Mutational analysis of a minibinder against ribosomal protein bL9

A phenylalanine set among charged residues on a long helix marks the binding site on the target, the large ribosomal subunit protein bL9 from Aeriscardovia sp. The binder is a 91-residue protein with three helices. All structures and effects on binding described here come from computation, and none has been measured.

Target sequence: MSKQIKVILTKDVPSLGSAGQSVEVAAGYARNFLVRQGLAQLWTEKAAQKEEAAFAKRDAEKVESRQKAAALKDMLDGISVIIPAKVSESGKLFGGISPEAIAEKLKDKGIVIDPKTLHYEAIKQTGRYKVEARLYPQITSEFTVAVTEE

Starting binder sequence: SPAEDFARRANGRIERETARARRAFFHKGDKAKALKILHELASYIKRQLKKAKQGVKDAATQKDAITYNEFFIENSVRLAIAENFIERLTQ

Computed backbone of the complex, before any changes:
Amino acid sequence: MSKQIKVILTKDVPSLGSAGQSVEVAAGYARNFLVRQGLAQLWTEKAAQKEEAAFAKRDAEKVESRQKAAALKDMLDGISVIIPAKVSESGKLFGGISPEAIAEKLKDKGIVIDPKTLHYEAIKQTGRYKVEARLYPQITSEFTVAVTEE
Amino acid sequence: SPAEDFARRANGRIERETARARRAFFHKGDKAKALKILHELASYIKRQLKKAKQGVKDAATQKDAITYNEFFIENSVRLAIAENFIERLTQ
Repeated sequence: MSKQIKVILTKDVPSLGSAGQSVEVAAGYARNFLVRQGLAQLWTEKAAQKEEAAFAKRDAEKVESRQKAAALKDMLDGISVIIPAKVSESGKLFGGISPEAIAEKLKDKGIVIDPKTLHYEAIKQTGRYKVEARLYPQITSEFTVAVTEE
Repeated sequence: SPAEDFARRANGRIERETARARRAFFHKGDKAKALKILHELASYIKRQLKKAKQGVKDAATQKDAITYNEFFIENSVRLAIAENFIERLTQ
């Protein structure tokens, strides 16, 4: 029987292991097949750290922005925020409600959002208004802004 | 504050168990141990996400509500990463 050496797989090898896994194999198999075919490299601490880092980076690039948007949608959907505002004798606001004002009020619910993501028709009087947050391609949330007289 | 104490404790465990699972797989080649750690980690994260969501509702200050919400968002990502790791190891 041949001597065993430790390698780290760079690709999935059926019946042996998964990419990134450290395995002990016969030295000839490692040198003459696995390493030669680009399926493994000799194990070192640095090689293992490199594979771990590549794995982590790959997952982060695939999931981070979409998953953050999905989580924010979960927190934001269906909530209601109240914005007190001054009104004229006719019931109209002296100025519109800005996206920045809405974003500031969302912080009371623990929600930090970029005002540029907010889309809604201009709010010029008291009432209840639906506001859309466009958080990521095809991920949107809808919540309510209630404008009340001070 | 309660939110900061919660986040510090939960993030600490999540980070340690993530590192432990990665060492098991990448350094020791122990796929079964890595999977056991990852399944337990995913379950733990799910429980902490539920607590953080309740924490937002119960928070006494805006700062605490934001802290719980940021924990929820950040660790929803960590949960997805852990679940993807599990999937890759089990096909």

In the starting model, binder helix 1 lies against target S18–S22 and A48–F55. Helix 2 reaches target D74 and M75, and helix 3 runs from the target loop around G110 back along the long helix to target F55. Each mutant is compared with the baseline, the best design up to that point, which changes only where stated. Residues belong to the binder unless labelled as the target's.

1. F25L with F26Y is predicted to leave binding essentially unchanged. At the end of helix 1, F25 covers target S18 through Q21, whereas the smaller leucine reaches only Q21. Y26 loses target E51 but keeps the packing on target G20, E52 and F55 and the backbone hydrogen bond to target S22. G29 and K31 also let go of target Q21, so this edge of the interface seems to tolerate some loss while position 26 stays aromatic.

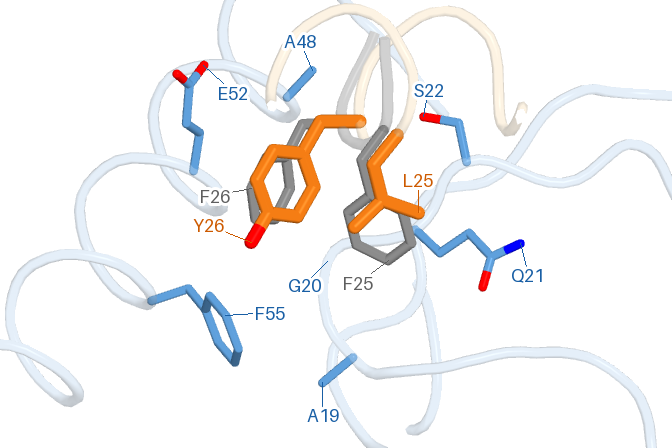
F26Y and F25L near target G20, Q21, E52 and F55, with old side chains in gray, new ones in orange and target residues in blue. Here and below, any dashes link polar atoms that lie close in one sampled model; the description keeps to bonds found in a majority of the models.

2. I73N is predicted to weaken binding. In helix 3, isoleucine rests on target K68, whose long side chain offers a nonpolar stem. Asparagine only grazes target A71 and L72, and N69 loses target M75. New polar contacts from helix 1 do not compensate, which suggests that position 73 needs hydrophobic packing.

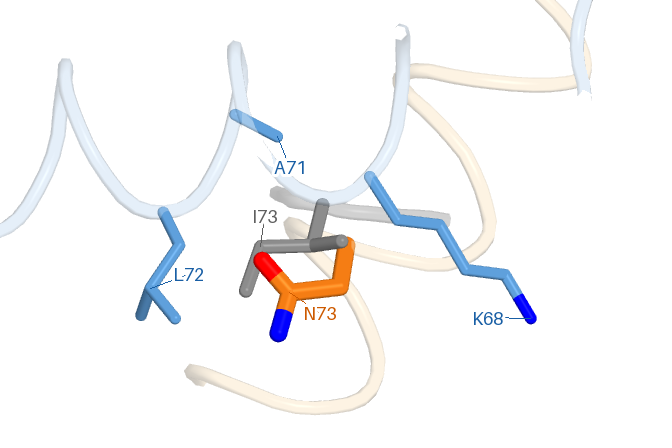
I73N beside target K68, A71 and L72.

3. G55A with I81M is predicted to strengthen binding, and the mutant becomes the baseline. In helix 3, M81 keeps the isoleucine's contact with target D59 and exchanges target V63 for A60. Position 55 makes no stable contact with the target, although alanine may steady helix 2 better than glycine. Either mutation could account for the gain.

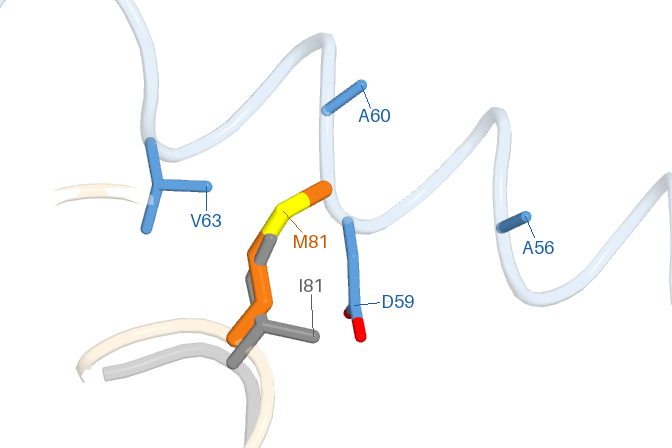
I81M with target A56, D59, A60 and V63.

4. K28Q with Q62N weakens predicted binding. Q62, in helix 3, packs against target K107 and hydrogen-bonds to target D108, and asparagine, one methylene shorter, holds neither. K53 and V56 also lose target M75, and I66 loses target K107. Because K28 only brushes target S22 before mutation, the shortening at position 62 is the likelier cause.

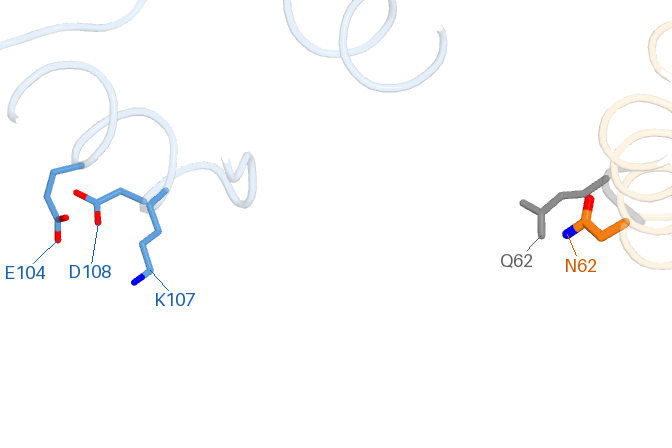
Q62N near target E104, K107 and D108.

5. For Q62A with A65Y, the prediction is weaker binding. Alanine gives up the glutamine's contacts, and the large ring at position 65 merely skims target K109. K53, V56 and I66 lose the same contacts as in mutant 4, while F26 and H27 gain target W43. The shared pattern suggests that Q62 helps seat this end of the binder, though neither mutant changes it alone.

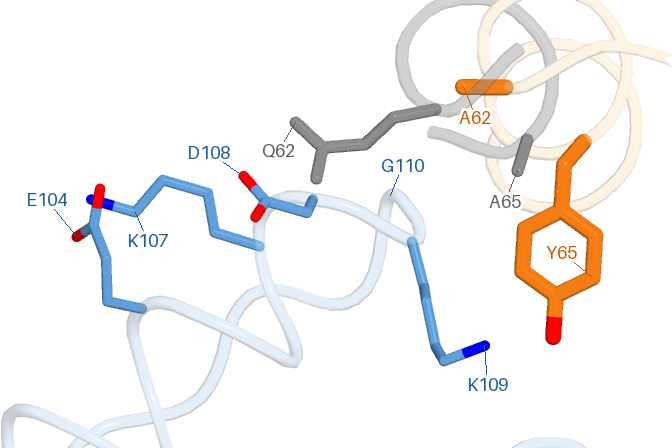
Q62A and A65Y facing target K107, D108, K109 and G110.

6. R22Y has no appreciable predicted effect on binding. The arginine in helix 1 packs on target E52, and tyrosine extends that contact to target F55 and A56. The broader packing may be offset by the loss of a positive charge beside a glutamate.

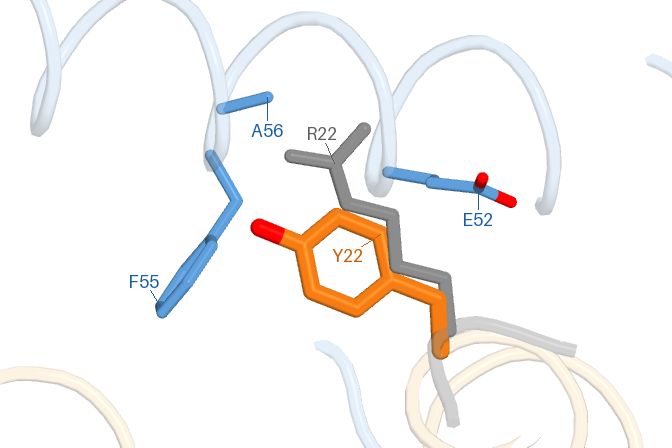
R22Y against target E52, F55 and A56.

7. R22Y, S43A, E74D and R88E together are predicted to strengthen binding, and all four enter the baseline. Near the end of helix 3, R88 lies close to the like-charged target R58. Glutamate instead forms salt bridges with target R58 and K62 while still packing on target F55. Nearby, N84 gains a hydrogen bond to target D59, and A80 meets target V63. Y22 packs as in mutant 6, position 43 has no stable target contact, and D74 gives up a salt bridge to target K68. The charge reversal is a plausible source of the gain, but it is not tested separately.

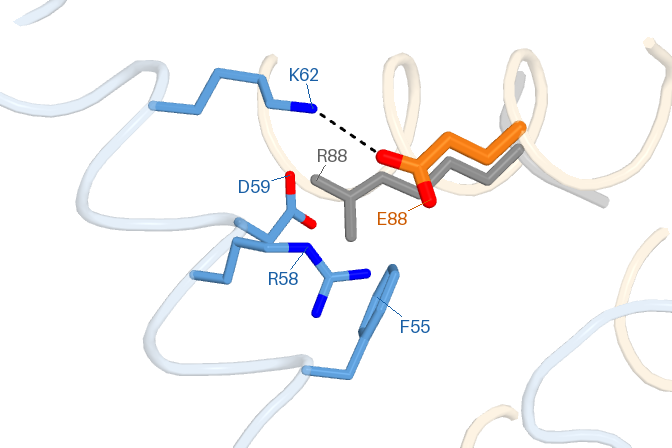
R88E among target F55, R58, D59 and K62.

8. I66L with M81I is predicted to weaken binding. Leucine at position 66 in helix 3 keeps target G110 but trades target V112 for K107. The restored I81 returns from target A60 to V63, and the contacts of A80 and N84 gained in mutant 7 disappear. E88 also comes close to the like-charged target D59. The result fits a preference for methionine at position 81, although I66L may contribute.

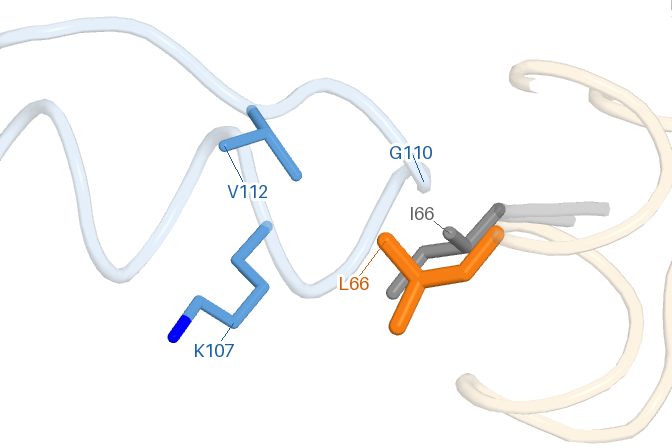
I66L with target K107, G110 and V112.

9. With F85D, binding is predicted to weaken. F85 in helix 3 packs against target F55. Aspartate still touches that ring, but it offers little nonpolar surface and puts a negative charge near target D59. Y22 also loses target A56. Poorer packing and charge repulsion probably both count.

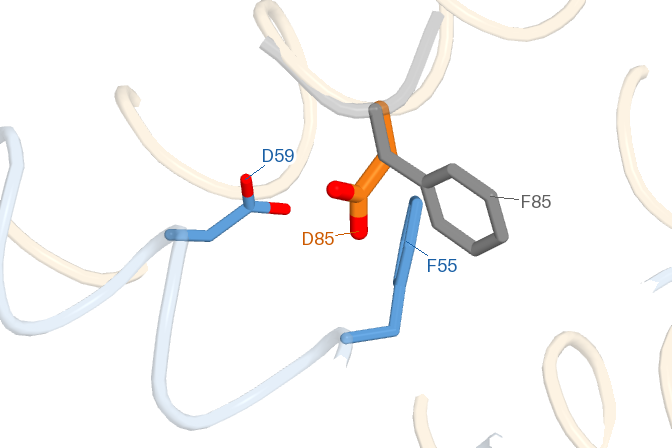
F85D beside target F55 and D59.

10. F26M with N84W is predicted to weaken binding greatly. F26 sits among target G20, E51, E52 and F55, whereas methionine makes no lasting contact. W84 packs on target V63 in place of the asparagine's hydrogen bond to target D59. The binder shifts, and Y22 loses its packing. The flat ring at position 26 may anchor helix 1, but the bulky tryptophan could also displace the binder.

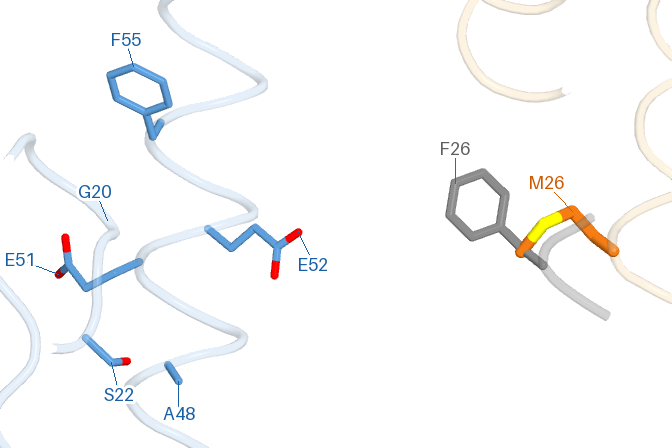
F26M with target G20, S22, E51, E52 and F55.

11. F26R, K53Y, A65H and N69F in combination sharply weaken predicted binding. The model cannot place this mutant reliably, so its contacts are unknown. The mutations remove the ring at position 26, the salt bridge from K53 to target D74, and the hydrogen bond from N69 to the backbone of target G110. Their individual effects cannot be separated here.

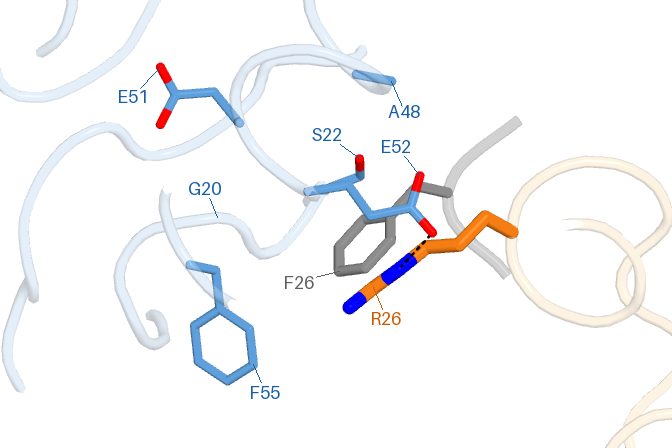
F26R with target G20, S22, E51, E52 and F55.

12. F26K, G29Q, K53N and N69H together are predicted to weaken binding severely. Again no dependable binding arrangement emerges. Positions 26, 53 and 69 are altered as in mutant 11, and so is loop residue G29, whose backbone hydrogen-bonds to target Q21 in the baseline. Loss of the ring at position 26 is a recurring suspect, but any of the four could contribute.

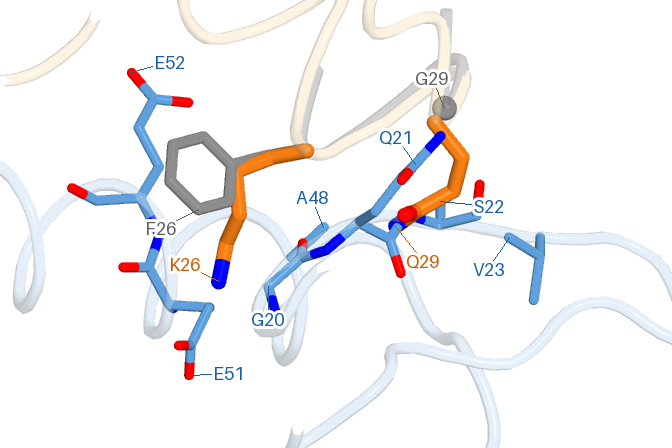
F26K and G29Q, with the mutant overlaid on the baseline pose, near target G20, Q21, S22 and E52.

13. N69F alone is predicted to strengthen binding and joins the baseline. In helix 3, the asparagine touches target M75 and G110. Phenylalanine sacrifices the hydrogen bond to the latter but keeps both packing contacts and adds target L72, I111 and V112. Q62 gains a hydrogen bond to the backbone of target K107, while V77 loses target Q67. Covering this hydrophobic patch appears to be worth more than the polar contact, which makes N69F an unlikely sole cause of the drop in mutant 11.

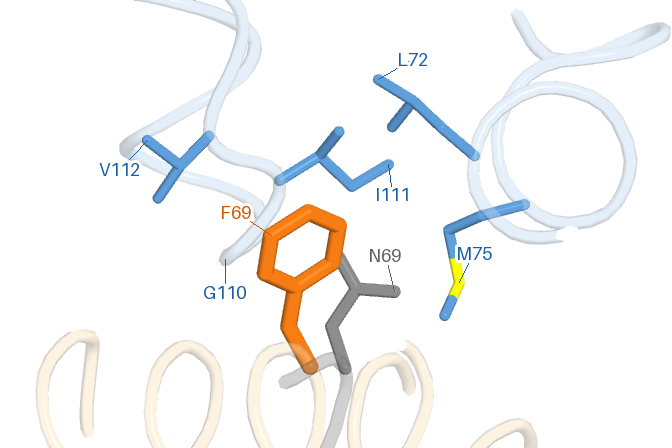
N69F against target L72, M75, G110, I111 and V112.

14. F26N, K28S, F69Y and F85M together are predicted to weaken binding substantially. Y69 preserves the phenylalanine's packing and adds a hydrogen bond to the backbone of target V112. However, N26, S28 and M85 make no stable target contact, the binder shifts, and Y22 and F25 lose part of their packing. The loss more probably stems from removing the rings at positions 26 and 85, which both meet target F55.

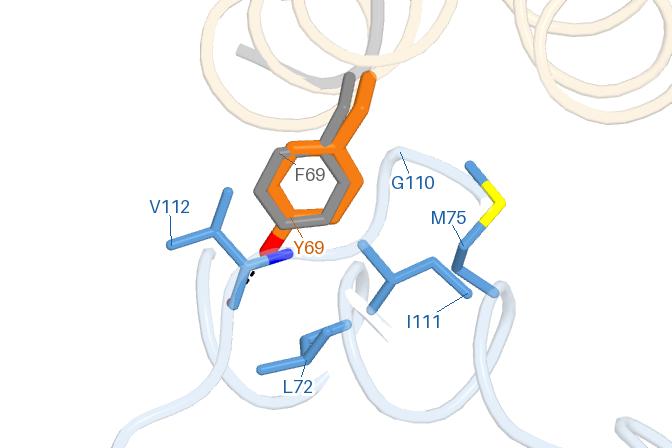
F69Y with target L72, M75, G110, I111 and V112.

15. N84E leaves predicted binding about the same. Glutamate forms a salt bridge with target K62, but it replaces the hydrogen bond to target D59 with a close approach of like charges. E88 also nears that aspartate. Attraction and repulsion may roughly cancel.

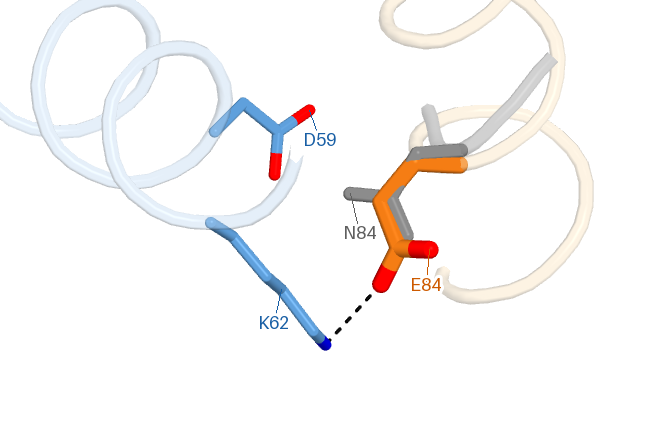
N84E beside target D59 and K62.

16. K31E, Q62Y, F69Y and F72W jointly bring a large predicted weakening of binding. No reliable placement is obtained, so contacts cannot explain the result. In the baseline, K31 hydrogen-bonds to target S18, Q62 bonds to target K107 and D108, and F69 and F72 both rest on target M75. Lost hydrogen bonds and crowding by larger rings are possible causes.

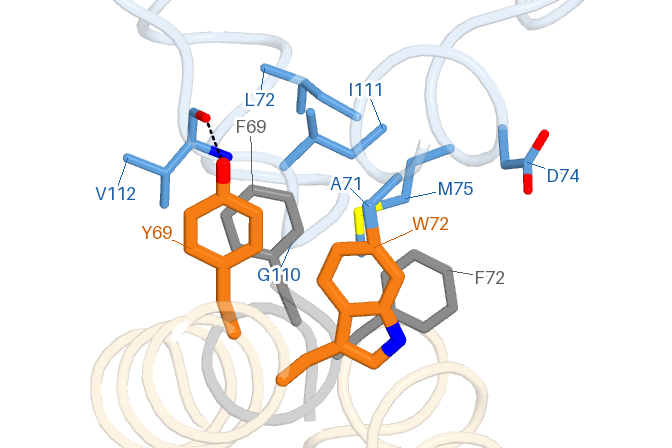
F69Y and F72W near target A71, L72, M75 and V112.

17. K31R with I73H is predicted to weaken binding markedly. In helix 2, R31 keeps the hydrogen bond to target S18 and adds one to target Q21, though F25 loses target S18. H73 packs on target K68 and hydrogen-bonds to its backbone, but lacks the isoleucine's packing on target A71 and L72. As in mutant 2, a polar side chain seems ill suited to position 73, although K31R may share responsibility.

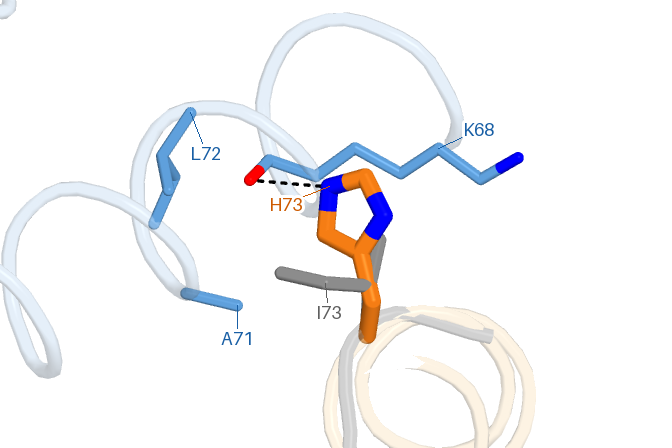
I73H beside target K68, A71 and L72.

Mutant 13 is the best design overall, with a confidently modelled interface and much stronger predicted binding than the starting binder. It carries R22Y, S43A, G55A, N69F, E74D, I81M and R88E.

Final binder sequence: SPAEDFARRANGRIERETARAYRAFFHKGDKAKALKILHELAAYIKRQLKKAKQAVKDAATQKDAITYFEFFIDNSVRLAMAENFIEELTQ

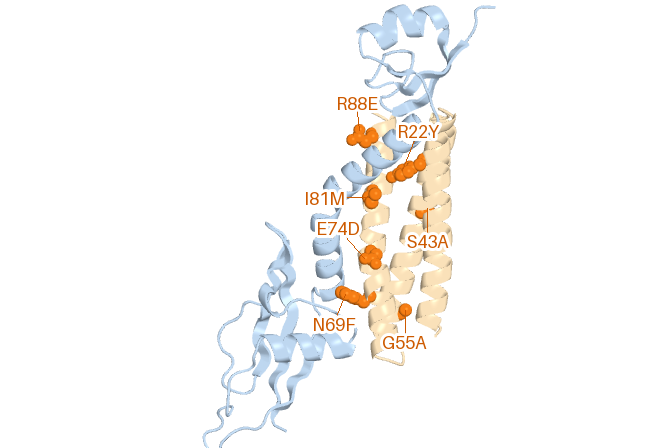
The final complex, with the target in pale blue, the binder in pale orange and side chains that differ from the start as orange spheres.

The predictions favor a binder that covers two separate nonpolar regions of this target. Around target F55, they favor an aromatic ring at position 26 and phenylalanine at 85, with either arginine or tyrosine at 22. Every mutant lacking a ring at 26 is predicted to bind far more weakly, although each carries other mutations. Around target L72, M75 and V112, they favor phenylalanine at 69 and isoleucine at 73, accompanied in the best design by I66 and F72.

With less certainty, they favor glutamine at 62 to reach target K107 and D108, methionine at 81, and glutamate at 88 facing target R58 and K62. They argue against shortening residue 62, putting polar side chains at 73, or replacing the ring at 85 with an acid beside target D59. In these models, an added hydrogen bond seldom makes up for lost hydrophobic packing.